The target is nuclear transport factor 2 from Penicillium.

Target sequence: MADFKEIAQNFVTYYYTNFDADRTKLAMLYREESNLTFQEADVQGAAAIMEKITTLGFNQVRHEITSIDTQPTPAGGLIVTVIGGLITDGEERPQNFYQTFHLVPEANGGFWVANDMFRLTFPIA

Starting nanobody, numbered sequentially rather than by an antibody scheme: QVQLQESGGGLVQAGGSLRLSCAASGRTDGLNVMAWFRQTPGKEREFVAAIVLSNGYTLYADSVKGRLTISRGNAKNTVSLQMNVLKPDDTAVYYCAAYGVESRLFFAYWGQGTQVTVSS

Computed backbone of the complex, before any changes:
Amino acid sequence: MADFKEIAQNFVTYYYTNFDADRTKLAMLYREESNLTFQEADVQGAAAIMEKITTLGFNQVRHEITSIDTQPTPAGGLIVTVIGGLITDGEERPQNFYQTFHLVPEANGGFWVANDMFRLTFPIA
Amino acid sequence: QVQLQESGGGLVQAGGSLRLSCAASGRTDGLNVMAWFRQTPGKEREFVAAIVLSNGYTLYADSVKGRLTISRGNAKNTVSLQMNVLKPDDTAVYYCAAYGVESRLFFAYWGQGTQVTVSS
Repeated sequence: MADFKEIAQNFVTYYYTNFDADRTKLAMLYREESNLTFQEADVQGAAAIMEKITTLGFNQVRHEITSIDTQPTPAGGLIVTVIGGLITDGEERPQNFYQTFHLVPEANGGFWVANDMFRLTFPIA
Repeated sequence: QVQLQESGGGLVQAGGSLRLSCAASGRTDGLNVMAWFRQTPGKEREFVAAIVLSNGYTLYADSVKGRLTISRGNAKNTVSLQMNVLKPDDTAVYYCAAYGVESRLFFAYWGQGTQVTVSS
């Protein structure tokens, strides 16, 4: 029961390290049933998700993680919410973001991403 | 199944250096990222550094930039953490982690940890 926070930390490290280094490596985490919300766009399926991620219009990004919140789900999965800063090439100021993953387990103990919601946030006065 | 073994921990005076190593063995074909975390008693594990095994891309926690360096070792699926200018606040158990995807599923593994103690 205590391992879900460690699973979330491991996943977040893997996800953003690969996203920043070579985001094409993330393709195998998504399936036909997977859904991504990226800002205002909703896409479904591994191919559409990877097309969206790889065509974002910036080459270099760095994610800086501020916090990770995690809860187990009744079906044995995890909801993982990440809050942090995103730095793109040519920008000096980080942009605040949050991203929420739903990790679904399989019998062998591995996980895939069923839901993924990403949003850059802006300060509200 | 993947097993991780850390080594290189110990006692060192403030300002000193240590080099930690971690080797992954077993079914390592799917491993893509290796990382170091650390934990002091009563606190959660905190991220230290990660490296992509295929191309050497690195990521560091802000608190360790410039002092700690992760690199790939000479042997396949081996990483090290060079720790310079150590401070008492660096005292912790250091854990190696390894991650990858196999059969379209994410898997993660931890080592047992190695103690680093920095004395004043």

Every structure and outcome here is computed rather than measured, so each verdict on binding is a prediction drawn from a modelled interface.

We begin with G30S, R104G, L105P and A108H. The binder's Gly30 has no steady contact. In its CDR3 loop, Arg104 hydrogen-bonds to the backbone of target Tyr30, Leu105 lies against target Glu106, Gly110, Phe111 and Trp112, and Ala108 meets target Asn10. The variant ranks far lower than the start, which remains the current lead. No reliable pose emerges; one possibility is that proline distorts the loop where it meets the target's strand.

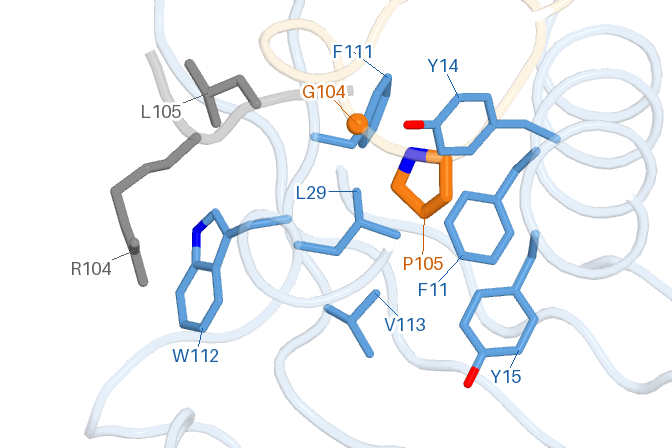
L105P and R104G are overlaid on the earlier pose, with old side chains gray, new ones orange, and target residues including Phe111 and Trp112 blue. Only one of the repeated predictions is pictured each time, with dashes for its possible hydrogen bonds; the discussion ignores those that don't recur across predictions.

Round two tries S54P, Y99I and L105V. Binder Ser54 grazes target Lys25, Leu105 sits on the strand, and Tyr99 covers target Asn10, Thr13 and Tyr14, hydrogen-bonding to the first. The modelled interface deteriorates sharply, leaving no dependable placement. Smaller, beta-branched side chains may cover these surfaces poorly, though the proline could also be responsible.

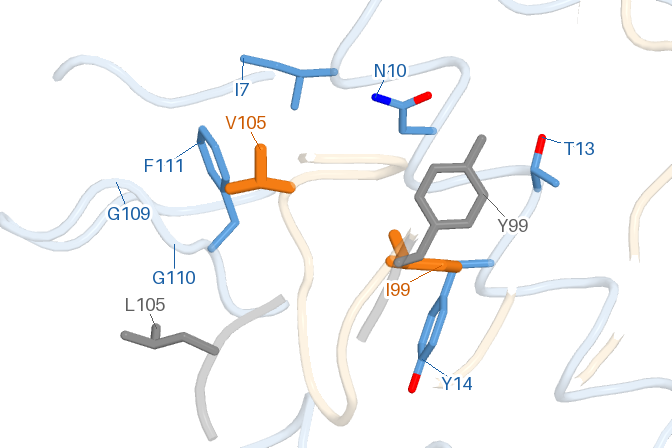
L105V and Y99I are overlaid on the earlier pose near target Asn10, Tyr14 and Phe111.

Next come A35V, F106R and A108V. Binder Ala35 brushes target Thr13, and Ala108 touches target Asn10. Binder Phe106 nestles among target Asn10, Phe11 and Tyr14 and shares a backbone hydrogen bond with target Phe111. The ranking is essentially unchanged, so we keep the starting design. The pose shifts: Arg106 lies against target Asn108 and Gly109, and both new valines make only glancing contact. Binder Asn32 and Val33 leave target Tyr14, while binder Val52 gains target Thr17 and Ala21, so the gains may offset the losses.

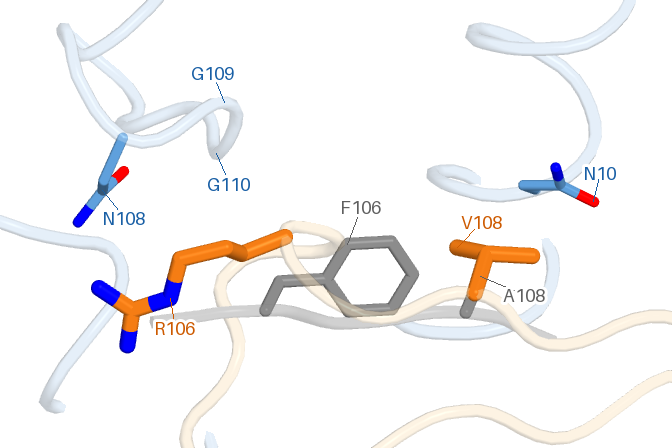
F106R and A108V appear near target Asn10, Asn108 and Gly109, with the old binder overlaid on the new pose.

Round four combines Y57L, V101A and L105I. Binder Tyr57 rests on target Asp20 and Ala21, Val101 on target Tyr14, Met28 and Leu29, and Leu105 on the strand. This combination badly underperforms in silico, and its pose is uncertain. Alanine plausibly leaves a hydrophobic patch underfilled, but the other mutations also disturb contact sites.

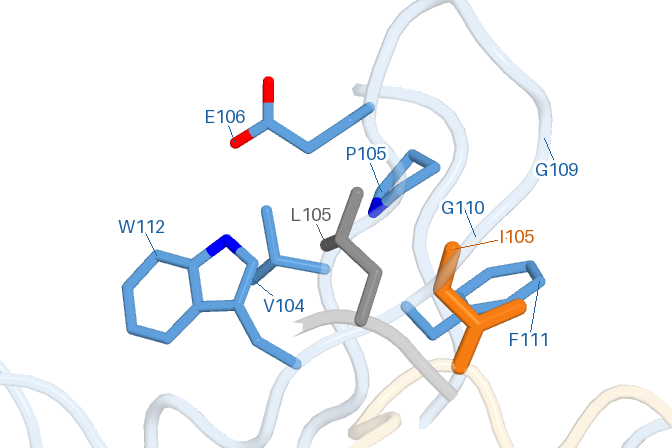
L105I is overlaid on the earlier pose beside target Glu106, Gly110, Phe111 and Trp112.

Now consider V52T, Y99F, R104G and F107Y. Binder Val52 skims target Thr17, Asn18 and Ala21, and Tyr99 hydrogen-bonds to target Asn10. Binder Arg104 bonds to target Tyr30 but sits near the positive target Arg31, while Phe107 covers target Asn108 through Gly110. The modelled interface improves, and this becomes the current lead. Phe99 keeps the ring's packing without the hydrogen bond, Thr52 and Gly104 touch lightly, and Tyr107 rests on target Gly110. Binder Ser54 also gains a hydrogen bond to target Lys25. Relief of repulsion between the arginines is a reasonable explanation, though no mutation is tested alone.

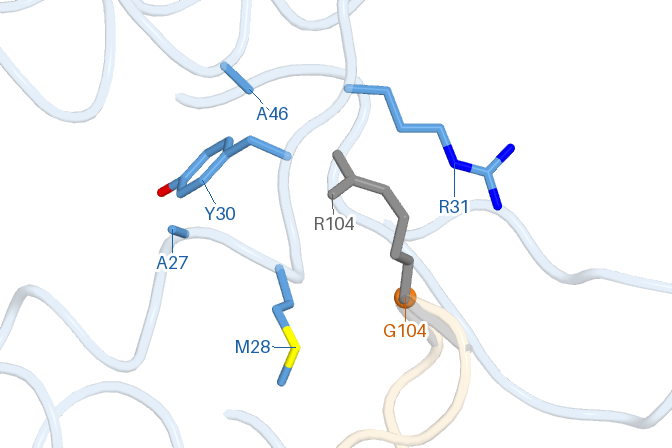
R104G is shown beside target Met28, Tyr30 and Arg31.

On that lead, round six makes N32S, A50E, L59Y and Y107N. Binder Asn32 lies against target Tyr14 and hydrogen-bonds to target Asn18, Ala50 and Leu59 both graze target Thr17, and Tyr107 covers target Gly110. The result is far inferior by the score, with no trustworthy pose. Serine may be too short for the hydrogen bond, and glutamate may bring an unpaired charge to the interface.

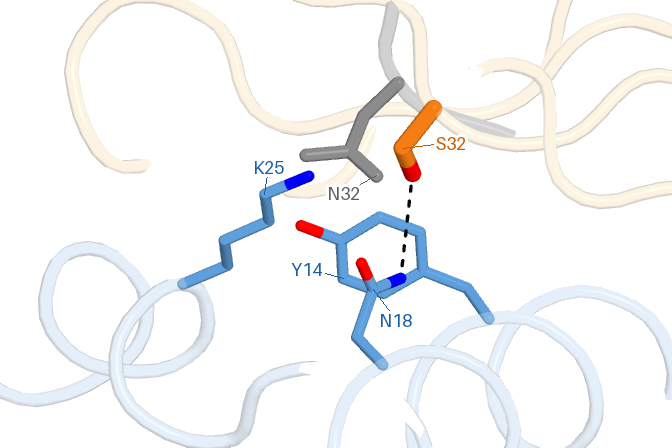
N32S is shown with target Tyr14, Asn18 and Lys25.

Round seven pairs N32Y with T58S. Binder Asn32 has those same partners, while Thr58 has no lasting contact. The pair is computed to be strongly unfavorable, and the binder cannot be placed with confidence. Suspicion falls mainly on position 32, where a bulky ring may not fit a site occupied by a small amide.

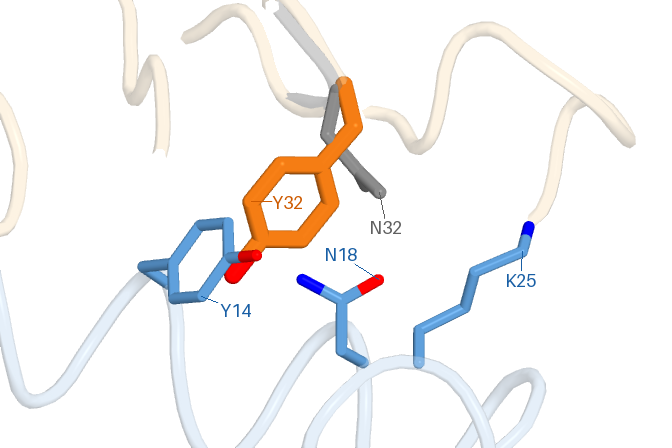
N32Y is overlaid on the earlier pose near target Tyr14, Asn18 and Lys25.

Then we have Y57H and F106Y. Binder Tyr57 leans on target Asp20 and Ala21, and Phe106 sits among target Asn10, Phe11 and Tyr14. This design ranks far below the current lead. Without a settled pose we can only infer that the added hydroxyl is hard to bury at 106, or that histidine covers less surface at 57.

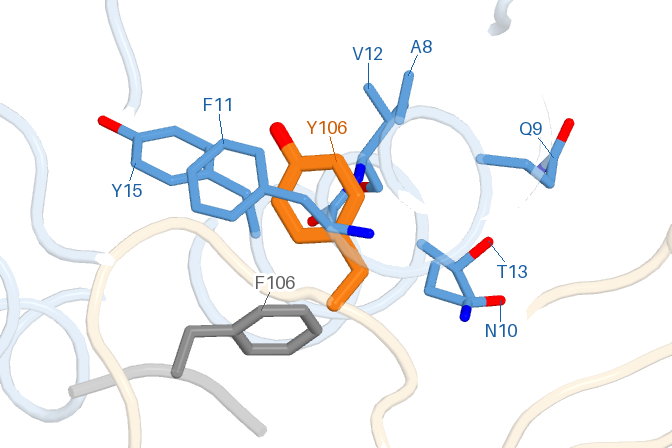
F106Y is overlaid on the earlier pose beside target Asn10, Phe11 and Thr13.

Round nine brings Y57L, L105M and Y107R. Binder Tyr57 contacts target Asp20 and Ala21, while Leu105 and Tyr107 share the strand surface around target Gly110. The modelled interface deteriorates severely and yields no clear pose. Losing two aromatic rings while making position 105 more flexible may loosen the fit.

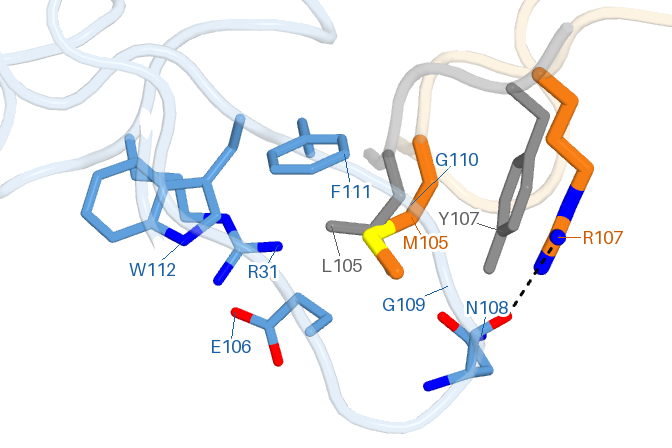
L105M and Y107R are shown with target Glu106, Gly110, Phe111 and Trp112.

In round ten the mutations are T58A, G104L and F106L. Binder Thr58 has no steady partner, Gly104 skims the region around target Met28, and Phe106 occupies its aromatic site. The variant underperforms in silico by a wide margin. Leu104 gains contact with target Met28 and Glu106, but Leu106 loses target Phe11 and the backbone bond to target Phe111. Binder Val33 and Phe99 also slip off target Tyr14, so the new packing apparently cannot repay the central losses.

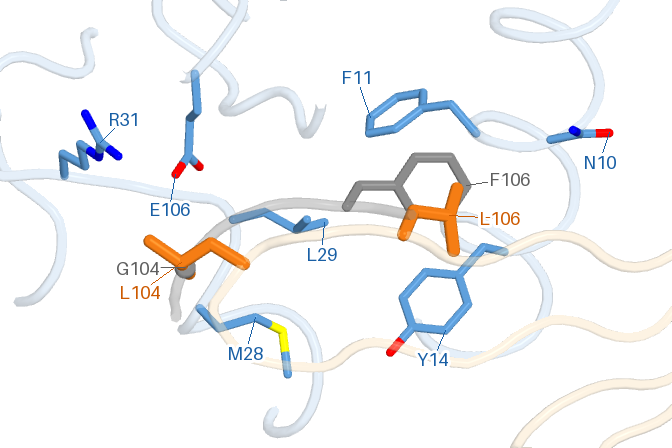
F106L and G104L are shown among target Asn10, Phe11, Tyr14, Met28 and Glu106.

Next are F99R, F106M and A108D. All three original residues touch target Asn10, and both phenylalanines also meet target Tyr14. The set is computed to be highly unfavorable, with no credible pose. It probably costs too much to strip two rings from this helix face while adding charges that prefer water.

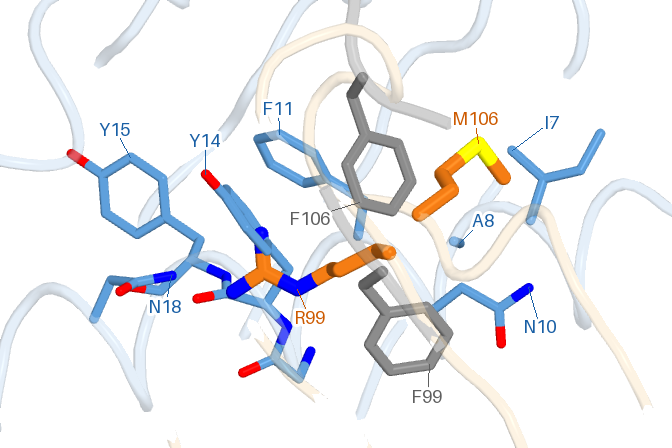
F106M and F99R are overlaid on the earlier pose near target Asn10, Phe11, Thr13 and Tyr14.

Round twelve tests G104Y and Y107F. Binder Gly104 only brushes the target, while Tyr107 lies on target Gly110. The design ranks much lower. Tyr104 meets target Met28 and forms a backbone hydrogen bond with target Phe111, but Phe107 leaves the strand and binder Val101 loses target Leu29. Since phenylalanine at 107 sat on that strand in the starting design, the ring at 104 may be rearranging the loop.

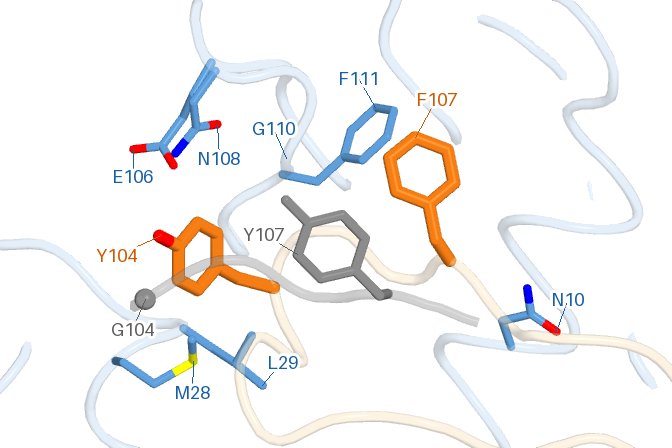
G104Y and Y107F appear near target Met28, Gly110 and Phe111, with the old binder overlaid on the new pose.

Round thirteen changes three neighbors with F106I, Y107T and A108F. Binder Phe106 holds its aromatic site, Tyr107 covers target Gly110, and Ala108 touches target Asn10. By the score, the variant is greatly inferior. Ile106 reaches target Phe11, Tyr14 and Leu29 but lacks the backbone bond, Thr107 has no stable contact, and Phe108 stays on target Asn10. Binder Asn32 also loses its hydrogen bond. Detachment from the target's strand is a plausible cause.

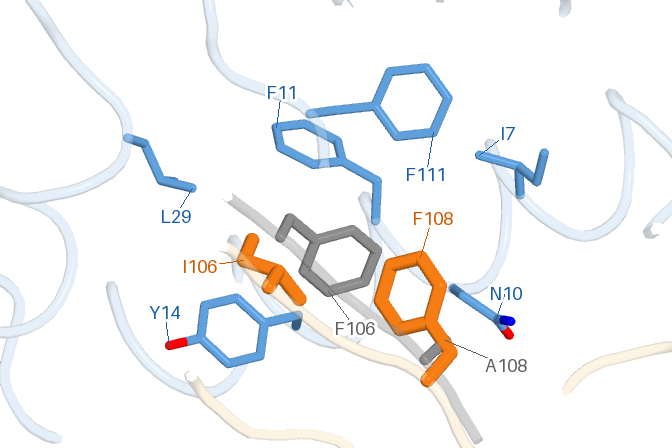
F106I and A108F are shown with target Asn10, Phe11, Tyr14 and Leu29.

Now take L31I, T58A and G100L. Binder Leu31 and Thr58 make no consistent contact, and Gly100 just grazes target Tyr14. This variant outperforms the current lead in silico and replaces it. Ile31 and Ala58 still lack partners, and Leu100 still only grazes that tyrosine, so the contacts do not explain the gain. It does suggest that T58A was not the main problem in round ten.

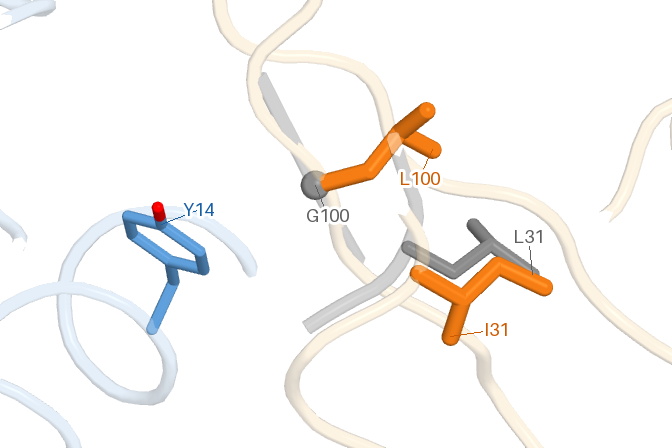
G100L and L31I are shown with target Tyr14.

Round fifteen introduces N32K and F99Q. In the current lead, binder Asn32 both touches and hydrogen-bonds to target Tyr14, and Phe99 spans target Asn10, Thr13 and Tyr14. The modelled interface deteriorates steeply, and no pose is convincing. Glutamine gives up the flat packing surface, and lysine may be too long for position 32.

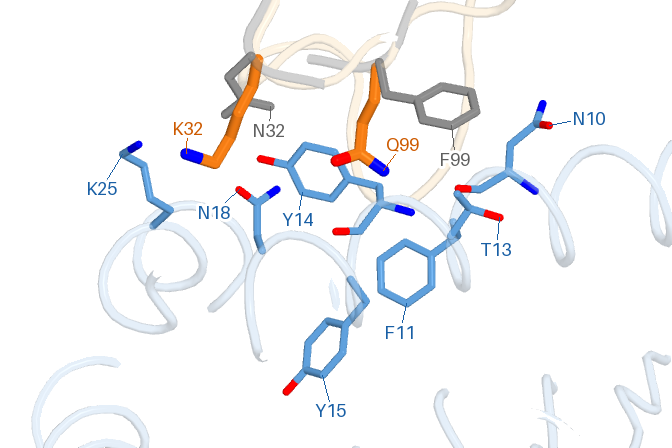
F99Q and N32K are overlaid on the earlier pose near target Asn10, Tyr14 and Asn18.

We turn to S54D and A108Y. Binder Ser54 hydrogen-bonds to target Lys25, and Ala108 touches only target Asn10. The pair is superior by the score and becomes the current lead. Asp54 forms a salt bridge with target Lys25, despite the nearby negative target Asp22. Tyr108 extends over target Glu6, Ile7 and Asn10 and hydrogen-bonds to that glutamate. Either gain, or both, may outweigh the loss of a salt bridge between binder Glu44 and target Lys5.

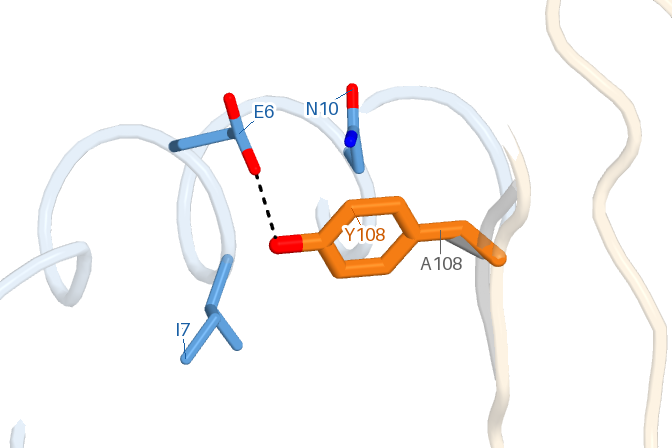
A108Y is shown beside target Glu6, Ile7 and Asn10.

Round seventeen applies D54S, L100D and L105D. Binder Asp54 pairs with target Lys25, Leu100 brushes target Tyr14, and Leu105 lies on the strand beside target Glu106 and Trp112. The variant ranks far lower and has no reliable placement. Besides giving up the salt bridge, it puts negative charge by aromatic surfaces and a glutamate, which likely brings desolvation costs and repulsion.

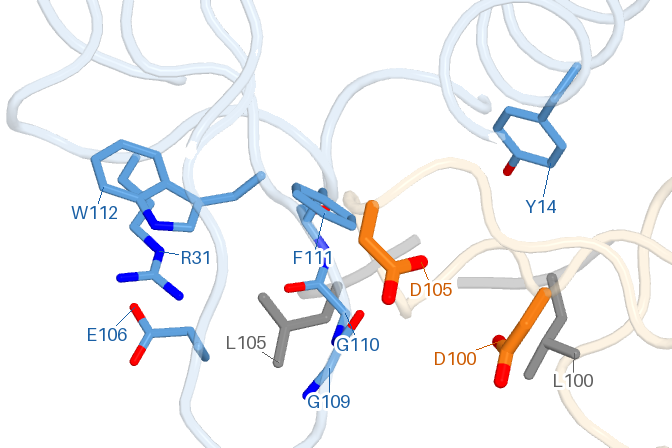
L105D and L100D are overlaid on the earlier pose near target Tyr14, Glu106 and Trp112.

Round eighteen makes T52A and F106V. Binder Thr52 lightly touches target Thr17, Asn18 and Ala21, while Phe106 links the target's helix and strand. These mutations are computed to be very unfavorable. Ala52 remains a marginal contact, and Val106 keeps only target Tyr14, without the backbone bond. Binder Asn32 also loses its partners. Valine seems too small for the site, and new polar contacts elsewhere apparently do not compensate.

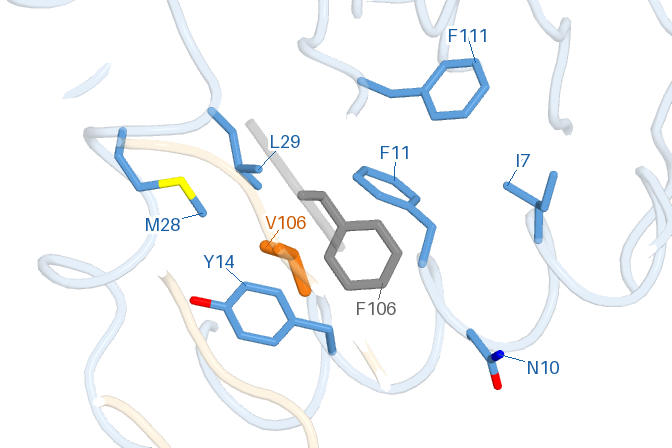
F106V is shown among target Asn10, Phe11, Tyr14 and Phe111.

The best design overall is the lead from round sixteen, carrying L31I, V52T, S54D, T58A, Y99F, G100L, R104G, F107Y and A108Y. It ranks far higher than the start, and its interface is predicted with confidence.

Final sequence: QVQLQESGGGLVQAGGSLRLSCAASGRTDGINVMAWFRQTPGKEREFVAAITLDNGYALYADSVKGRLTISRGNAKNTVSLQMNVLKPDDTAVYYCAAFLVESGLFYYYWGQGTQVTVSS

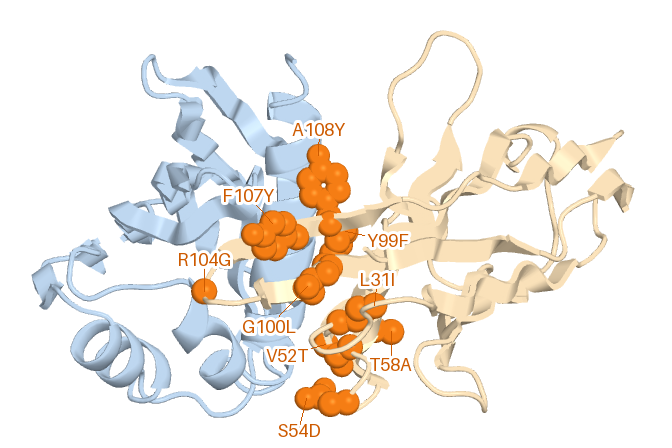
The whole final complex shows the target in pale blue and the binder in pale orange, with side chains that differ from the start as orange spheres.

So what does this target want from a binder? Because mutations always came in groups, each preference is an inference. The predictions favor a largely hydrophobic CDR3 that bridges the target's helix at Asn10 to Tyr14 and its strand at Gly110 to Trp112. On the binder, that means an aromatic ring at 99, valine at 101, leucine at 105, phenylalanine at 106 with its backbone bond intact, and tyrosine at 107, alongside glycine at 104.

Around that core, the predictions favor the binder's Asn32 beside target Tyr14 and Asn18, Tyr57 on target Asp20 and Ala21, an acidic residue at 54 facing target Lys25, and tyrosine at 108 reaching target Glu6.

They disfavor bulky hydrophobic residues at 104, loss of the ring at 99, and every tested replacement of binder Asn32 or Leu105, even conservative ones. Variants replacing binder Phe106 also rank far lower, except the one with arginine, which only draws level in a shifted pose. The models favor preserving that central fit and seeking gains around its edges.